Engineer: The target is an HTH cro/C1-type domain-containing protein: MTSLAERLMQRRLELNLSQEDLARMAGVSRMAISKIEMGLTQNPRADNLFTLAKALRCSPYWLQTGKTDTTDGFPSQDLTRPRVETQTYSYPKISWVNAGNWSEAIELDNKFNTEDWISTCKNAGGNAFWLDVKGDSMTAPSGLSITEGMSILVNPDAEVLPGKLVVARLLDSNEATFKKYIEDSGKRYLKPLNPQYPLIEINGNCEIIGVVVEARIEF

The starting nanobody is: EVQLVESGGGLVQPGRSLTLSCAASGFIIDLFRMGWYRQAPGKQRELVAAIRSSSTNYADSVKGRFTISRDNAKNSIYLQMNSLRPEDTALYYCARGAFGYRGRNASVWGQGTQVTVSS

Structure prediction before any mutation:
């Protein structure tokens, strides 16, 4: 079956963790993890095994042995295969004013100093942020509709492709706006999902801040 | 794949001019803030010039001597460097700007092109 080295590496990669990330979470050196993954450490200390299994959200028995349907000295628990645990991420909620007045990173640090953080299972990267939907320009009578009262998660590092929902800064007004990015016949537009609002042709008048990757509402 | 490729660096005498070019692929530069940075030996990387769709920004040390420009048809930016001085000697990087935290300046960097100003 698989080796300890293979199981450790496979599980770490499933959770999208670097060796350094796992080391920090488990309280061990990155070198210790590297030695295990290279096969140089076949019988890690029990305390290290347990902290690694906890960080990888899996059974230490499975990690050590590769077996999931046998009991061999484990504490009483469900002995099925390790499950992919849902990892949560927190991102700050910012104002539309801060999004529209985007400045160099040093000034952004002051604008992101907020106490309102929202958690999600979506890994949107370390630069992601939430905005509260304001107004009804993305409220549609049918199909995809994102209404006032929802929050949107913006990933500034996601690839901007036609059809994506984006937050853009309008350079003339310095306002941030939430629209659908489209291309048609060689021209580019910011399209509101509400047909009562006009298309905004892109012609040197805006910058893309990021791609919207999640919308949510809480009651 | 998103890439930035710089060219046009070289050895020049003080007082002369150079034009740097940066070709972008995998994204449309018109949708982003673009910029030139430089790093002299033993110094931190610093912003030289930035261009947004309708506006430009320059470091004080290069104002009046350097001009950033953009050609959307070629998906490229340029840095015209006039009246070059020995202190302009550095590795020059093209960068795509990013919204982010704590000193983050760019989401994509080129490999750099060397500019050396000496007699």
């Amino acid at each position: 079956m698989t080796s300890l080295a293979e199981r450790l590496m496979q599980r770490r990669l499933e959770l999208n963790l670097s060796q350094e990330d796992l080391a920090r979470m488990a309280g061990v050196s990155r070198m210790a993890i590297s030695k295990i993954e290279m096969g140089l450490t076949q019988n890690p200390r029990a305390d290290n095994l347990f902290t690694l299994a906890k960080a990888l959200r899996c059974s230490p028995y499975w990690l050590q042995t590769g077996k999931t349907d046998t009991t061999d000295g484990f504490p009483s628990q469900d002995l099925t295969r390790p499950r992919v645990e849902t990892q949560t991420y927190s991102y700050p909620k910012i104002s539309w004013v801060n999004a529209g007045n985007w400045s160099e990173a040093i000034e952004l640090d002051n604008k992101f100093n907020t106490e309102d953080w929202i958690s999600t299972c979506k890994n949107a990267g370390g630069n992601a942020f939430w905005l509260d939907v304001k107004g009804d320009s993305m409220t549609a009578p049918s199909g995809l509709s994102i209404t006032e009262g929802m929050s949107i998660l913006v990933n500034p590092d996601a690839e901007v492709l036609p059809g994506k929902l984006v937050v853009a800064r309008l350079l003339d007004s310095n306002e941030a706006t939430f629209k659908k990015y489209i291309e048609d016949s060689g021209k580019r537009y910011l399209k509101p999902l509400n047909p009562q609002y006009p298309l905004i042709e892109i012609n040197g008048n805006c910058e893309i801040i990021g791609v919207v990757v999640e919308a949510r509402i809480e009651f | 794949e998103v890439q930035l490729v710089e060219s046009g660096g070289g050895l020049v005498q003080p007082g002369r001019s150079l034009t740097l070019s940066c070709a972008a692929s995998g994204f449309i530069i018109d949708l982003f803030r673009m910029g030139w940075y430089r790093q002299a030996p033993g110094k931190q990387r610093e912003l030289v010039a930035a261009i947004r769709s309708s506006s430009t920004n320059y470091a004080d040390s290069v104002k009046g001597r350097f001009t950033i420009s953009r050609d959307n048809a070629k998906n490229s930016i340029y840095l015209q460097m006039n009246s070059l001085r020995p202190e302009d000697t550095a590795l020059y990087y093209c960068a795509r700007g990013a919204f982010g935290y704590r000193g983050r300046n760019a989401s994509v960097w080129g490999q750099g092109t060397q500019v050396t100003v000496s007699s």

Analyst: All structures and outcomes here are computed predictions about the interface, not measurements.

Engineer: Does G100M reduce the binder's predicted affinity?

Analyst: Yes, predicted affinity drops sharply. Gly100 in CDR3 grazes the target's Trp102, Leu108 and Phe112, and with methionine no reliable binding pose emerges. There may be too little room for a long side chain.

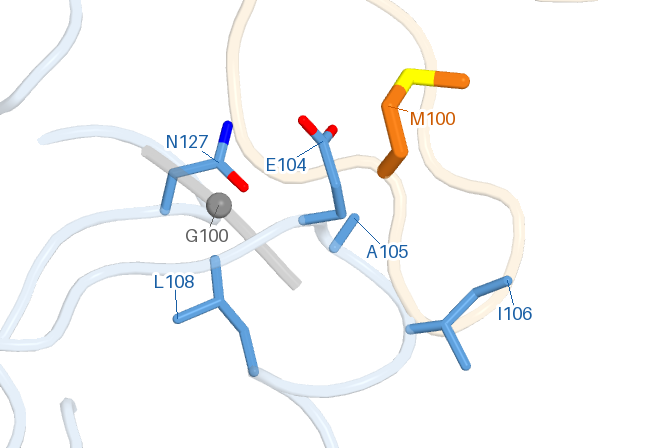
G100M overlaid on the template's pose, with the old residue gray, the new one orange and target residues, including Leu108 and Asn127, blue. Dashes in these pictures mark polar contacts in a single prediction; the text counts only contacts that most of the models share.

Engineer: How would G100R change engagement with the target?

Analyst: It weakens predicted engagement. Glycine's light contacts again give way to an uncertain pose. Arginine is charged and methionine is not, so their shared length is the likelier problem.

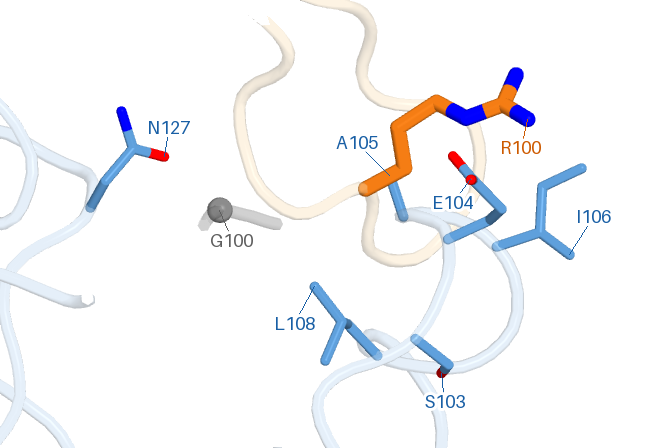
G100R overlaid on the template's pose, near target Glu104, Leu108 and Asn127.

Engineer: After L31V, is the binder expected to bind more or less avidly?

Analyst: Less avidly, the predictions suggest. Leu31 in CDR1 nestles against the target's Tyr181, Ile202 and Ile208, with a backbone hydrogen bond to Ile208. The valine candidate has no dependable pose, perhaps because its shorter side chain cannot fill this hydrophobic patch.

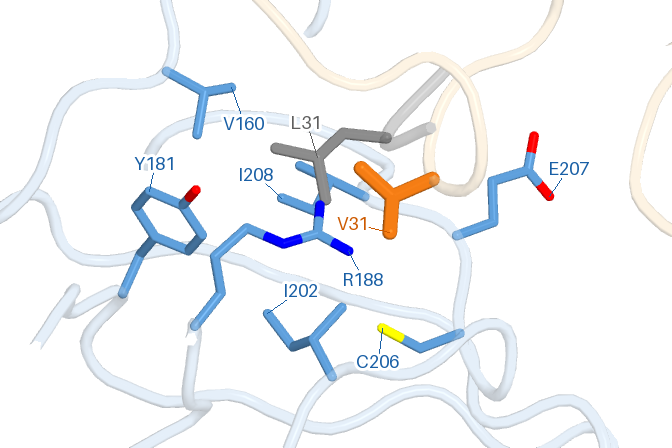
L31V with target Tyr181, Ile202 and Ile208.

Engineer: If S53G/R104Y were built, would it beat the template?

Analyst: Probably not; they are predicted to be about even, so the template stays. In CDR2, position 53 trades contact with target Gly204 for a slight touch on Leu171. In CDR3, Arg104 gives up target Asn127 and a salt bridge to Asp157, while tyrosine lies against Trp102, Ser103 and Glu104. The pose shifts, and gains and losses may cancel.

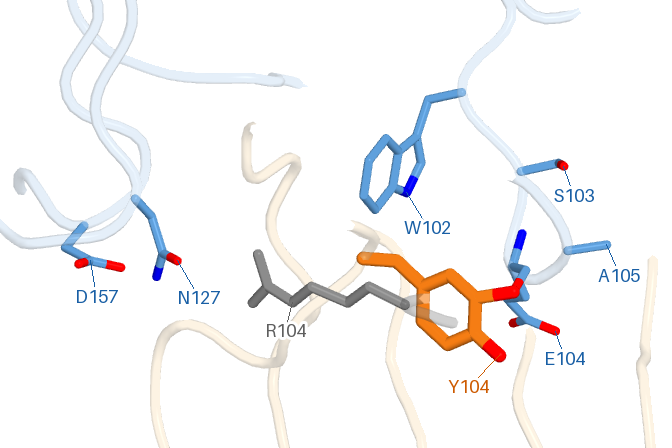
R104Y with target Trp102, Glu104, Asn127 and Asp157.

Engineer: Would R33Q be a step backward?

Analyst: Yes, modelled binding worsens greatly. Arg33 in CDR1 only brushes target Glu207, yet the glutamine candidate cannot be placed reliably. Positive charge may matter near this acidic residue, but so faint a contact hardly explains the size of the loss.

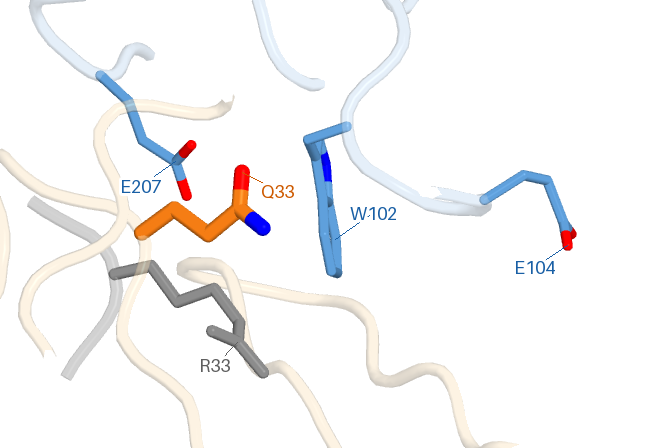
R33Q with target Trp102, Glu104 and Glu207.

Engineer: Is S53G alone expected to enhance or reduce affinity?

Analyst: It is expected to enhance it, and this candidate becomes the template. Ser53 rests against target Gly204, whereas glycine just skims Gly204 and Leu171. The benefit may come from backbone freedom in CDR2. It also suggests that R104Y offset this gain in the earlier pair.

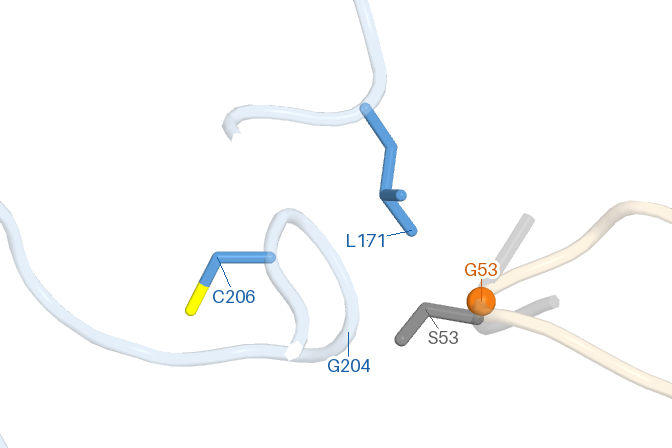
S53G with target Leu171, Gly204 and Cys206.

Engineer: Does N105Y lower predicted affinity?

Analyst: No, predicted affinity rises, and the substitution is kept. Asn105 in CDR3 has no consistent partner, while tyrosine lies against and hydrogen-bonds to the target's Asn127 and Asp157. Its longer reach and hydroxyl plausibly suit these polar residues. The pose also shifts: among other changes, binder Arg52 gains a salt bridge to target Glu104, and binder Asp30 loses its bridge to target Arg188.

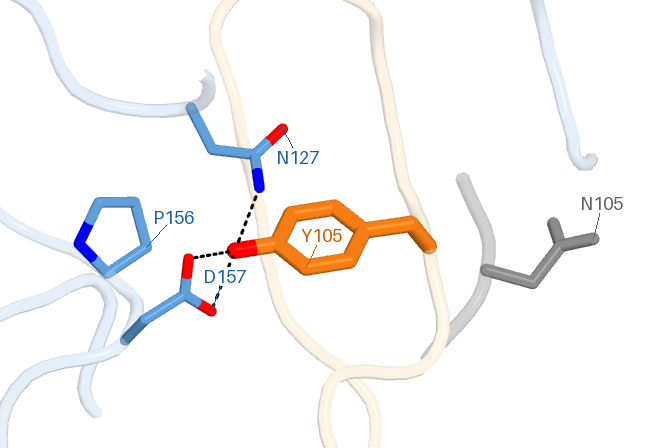
N105Y with target Asn127, Pro156 and Asp157, the previous binder overlaid on the new pose.

Engineer: What would Y101V do to engagement?

Analyst: It greatly weakens predicted engagement. Tyr101 in CDR3 sits against the target's Pro92, Trp117 and Asn127, and valine leaves the pose unresolved. A small branched side chain probably cannot span the surface that the ring covers.

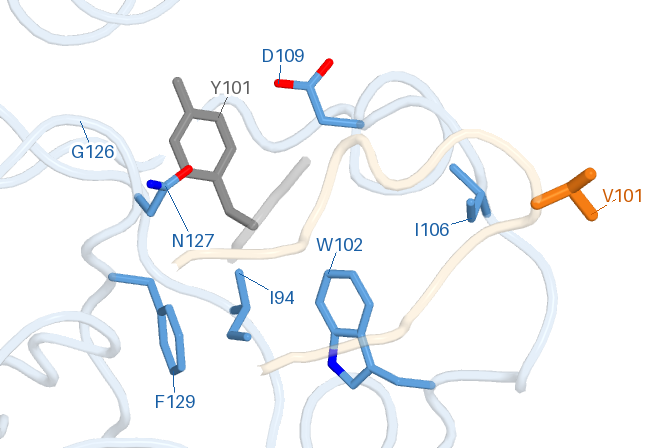
Y101V overlaid on the template's pose, near target Trp102, Gly126 and Asn127.

Engineer: With Y101I, is modelled binding more or less avid?

Analyst: Much less avid, as modelled. The same tyrosine contacts are at stake, and again no trustworthy pose appears. Being hydrophobic and a little larger than valine is apparently not enough.

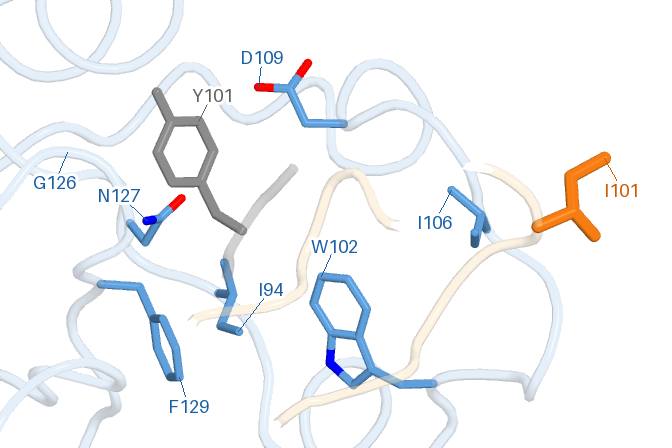
Y101I overlaid on the template's pose, near target Ile94, Asn127 and Phe129.

Engineer: Assuming R33Y were built, would it outdo the template?

Analyst: Probably not; it is predicted to fall far short. Binder Arg33 now lightly touches target Glu104 and Glu207, and tyrosine yields no convincing pose. Both neutral replacements fare badly, which hints that this acidic neighbourhood favors a positive charge.

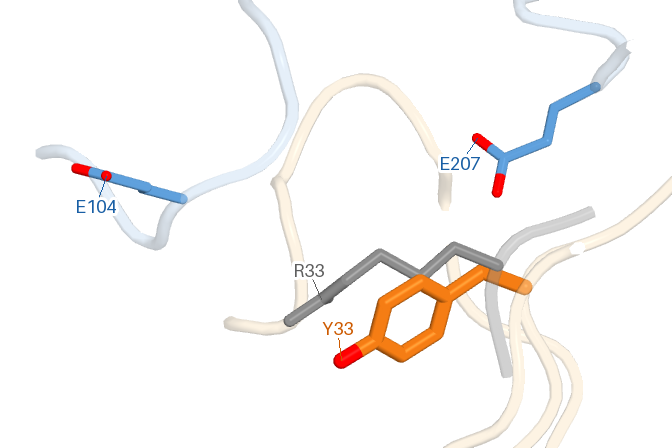
R33Y with target Glu104 and Glu207.

Engineer: Would G100S set the binder back?

Analyst: No, it is a predicted step forward and joins the template. Gly100 only skims the target's Trp102, Asn127, Phe129 and Pro156. Serine presses against Asn127 and hydrogen-bonds to its backbone, while binder Tyr101 gains a hydrogen bond to the backbone of target Gly126. A small polar side chain seems to fit where long ones did not, though those were tried on an earlier template.

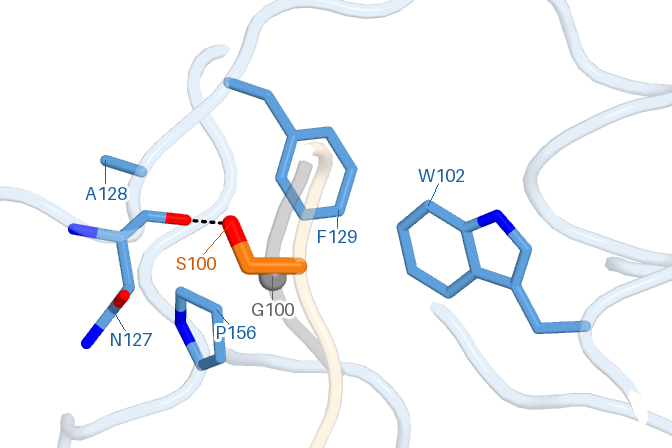
G100S with target Trp102, Asn127, Phe129 and Pro156.

Engineer: Is R104N expected to be affinity-enhancing or affinity-reducing?

Analyst: Expected to be reducing. In this template, binder Arg104 forms a salt bridge with target Glu207, although it lies near the like-charged Arg169. Asparagine instead contacts target Glu107, with a hydrogen bond between their backbones. That, even with added packing elsewhere, apparently does not repay the lost salt bridge.

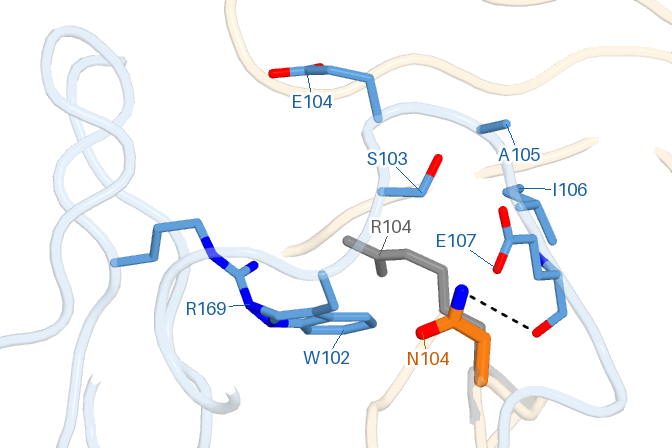
R104N with target Ile106, Glu107 and Arg169.

Engineer: Does Y101S reduce computed affinity?

Analyst: Yes, computed affinity falls steeply. Binder Tyr101 now contacts the target's Pro92, Phe112, Trp117 and Asn127, besides bonding to the Gly126 backbone. Serine gives no settled pose. It keeps a hydroxyl, but presumably lacks the reach and surface of the ring.

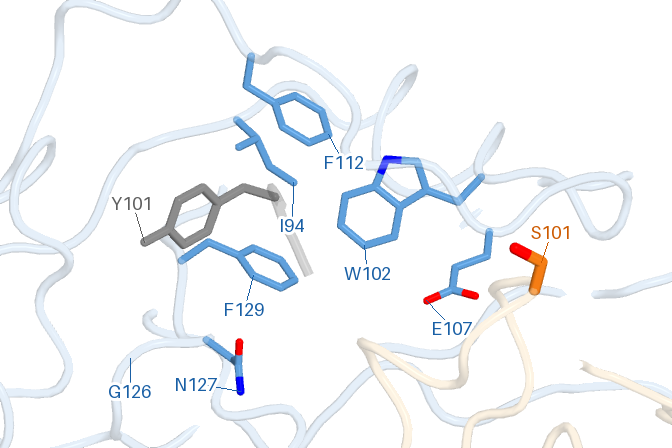
Y101S overlaid on the template's pose, near target Phe112, Gly126 and Asn127.

Engineer: How would I28Y/G97I alter engagement?

Analyst: The pair strengthens predicted engagement, and both are carried forward. In CDR1, Tyr28 lies against target Arg188 as isoleucine did, and an aromatic ring can pair well with arginine's flat, charged end. Position 97 in CDR3 has no stable target contact before or after. Binder Arg33 and Arg104 gain hydrogen bonds to the backbones of target Ser103 and Ile106, respectively, while Arg104 leaves target Glu207 and Arg169. Neither substitution can be credited alone.

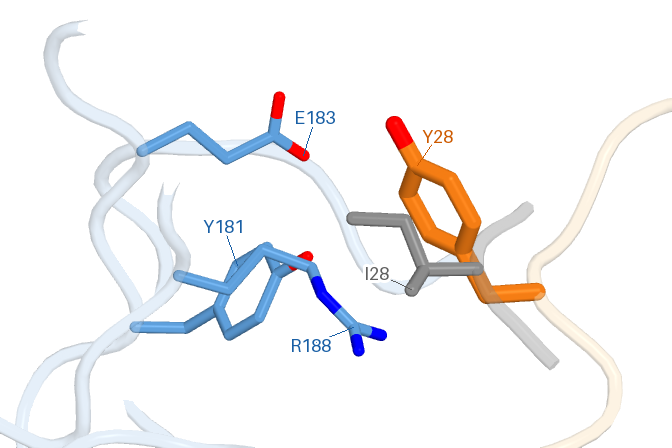
I28Y with target Tyr181, Glu183 and Arg188.

Engineer: After Y58A, is predicted binding more or less avid?

Analyst: Apparently neither; predicted binding looks unchanged, and the template stays. Tyr58 in CDR2 only grazes target Ile106 and Glu107, and alanine still brushes Ile106. This ring seems to contribute little.

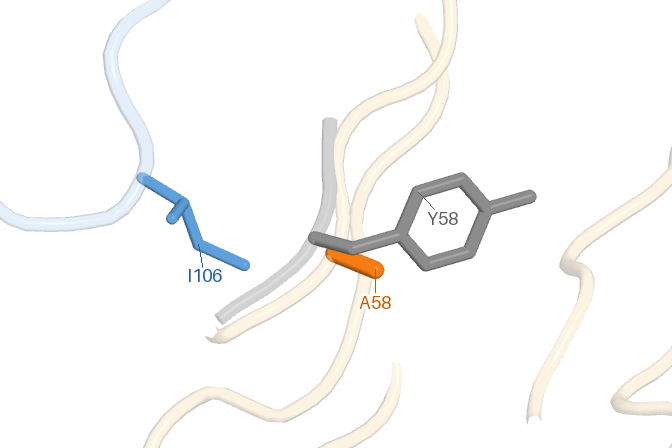
Y58A with target Ile106.

Engineer: Would an F99N candidate beat the template?

Analyst: Probably not; they are predicted to be level, so Phe99 remains. This CDR3 residue leans on target Trp102, and asparagine does too. The contact apparently does not require an aromatic side chain.

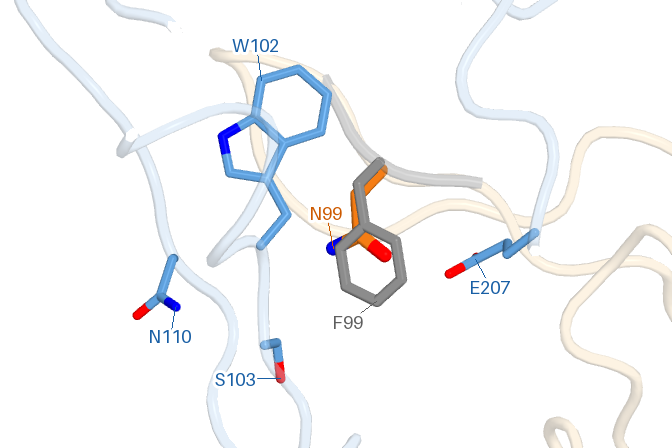
F99N with target Trp102, Ser103 and Asn110.

Engineer: Would Y105H be a step backward?

Analyst: No, the prediction is more like standing still, and Tyr105 stays. Histidine preserves the packing and hydrogen bonds with target Asn127 and Asp157, suggesting that either polar ring serves. Elsewhere, the binder gains contact with target Trp102 and Ile94, but its Ser100 loses the hydrogen bond to target Asn127.

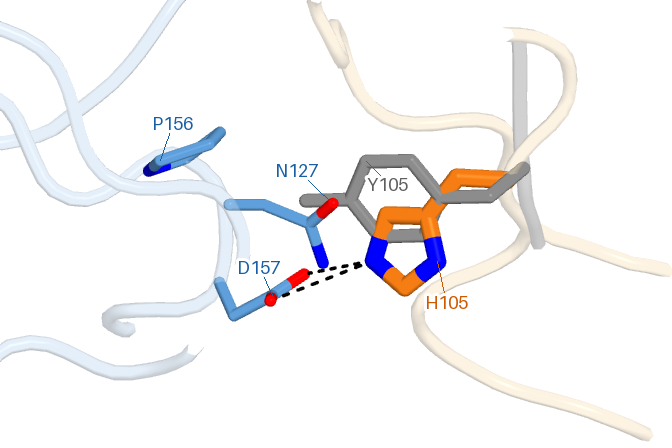
Y105H with target Asn127, Pro156 and Asp157.

Engineer: Is Y101L expected to enhance or reduce affinity?

Analyst: It is expected to reduce it. Leucine keeps target Pro92 and picks up Ile94, Trp102 and Leu108, but gives up Trp117, Asn127 and hydrogen bonds to the Phe112 and Gly126 backbones. The pose shifts, and binder Ser100 and Arg104 lose hydrogen bonds too. Tyrosine probably positions the loop in a way that none of its tested replacements can.

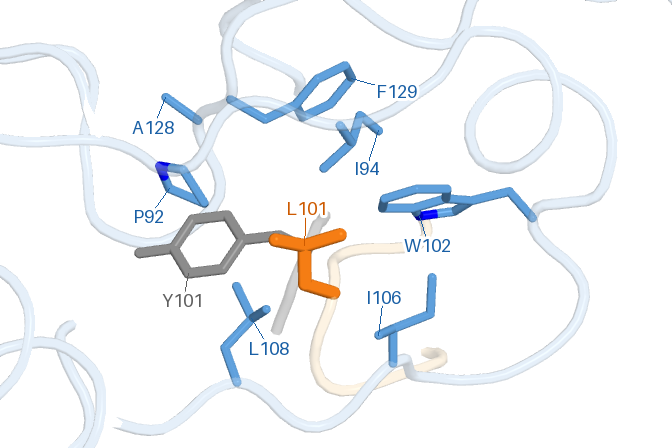
Y101L with target Pro92, Ile94, Trp102 and Leu108.

Engineer: Which candidate is best overall?

Analyst: The one carrying I28Y/S53G/G97I/G100S/N105Y. It is predicted to bind far better than the start, with a confidently modelled interface.

Its sequence is: EVQLVESGGGLVQPGRSLTLSCAASGFYIDLFRMGWYRQAPGKQRELVAAIRGSSTNYADSVKGRFTISRDNAKNSIYLQMNSLRPEDTALYYCARIAFSYRGRYASVWGQGTQVTVSS

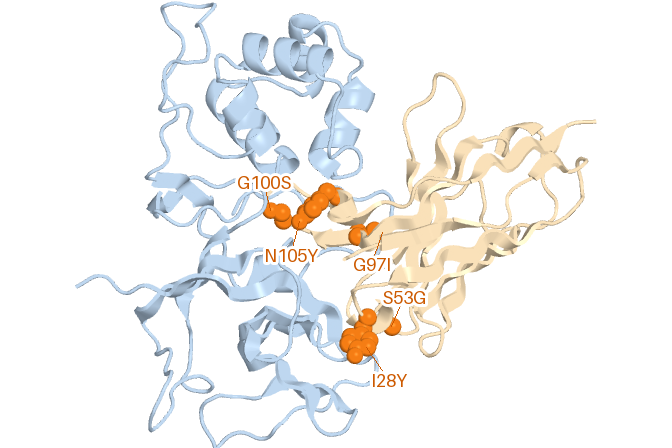
The whole final complex, with the target pale blue, the binder pale orange and side chains that differ from the start as orange spheres.

Engineer: What does this target want from a binder?

Analyst: In CDR3, the predictions favor tyrosine at 101 against target Pro92, Trp117 and Asn127, a small hydrogen-bonding serine at 100, and a polar ring at 105 for target Asn127 and Asp157. In CDR1, they favor leucine at 31 for the hydrophobic patch around target Ile208, and arginine at 33. Tyr28, beside target Arg188, is supported only together with binder Ile97. In CDR2, they favor glycine at 53, next to an Arg52 that forms salt bridges with target Glu104 and Glu207.

Binder positions 58 and 99 look more tolerant. The predictions argue against long side chains at 100, aliphatic or small residues at 101, shortening Leu31, neutral replacements for Arg33, and asparagine at 104.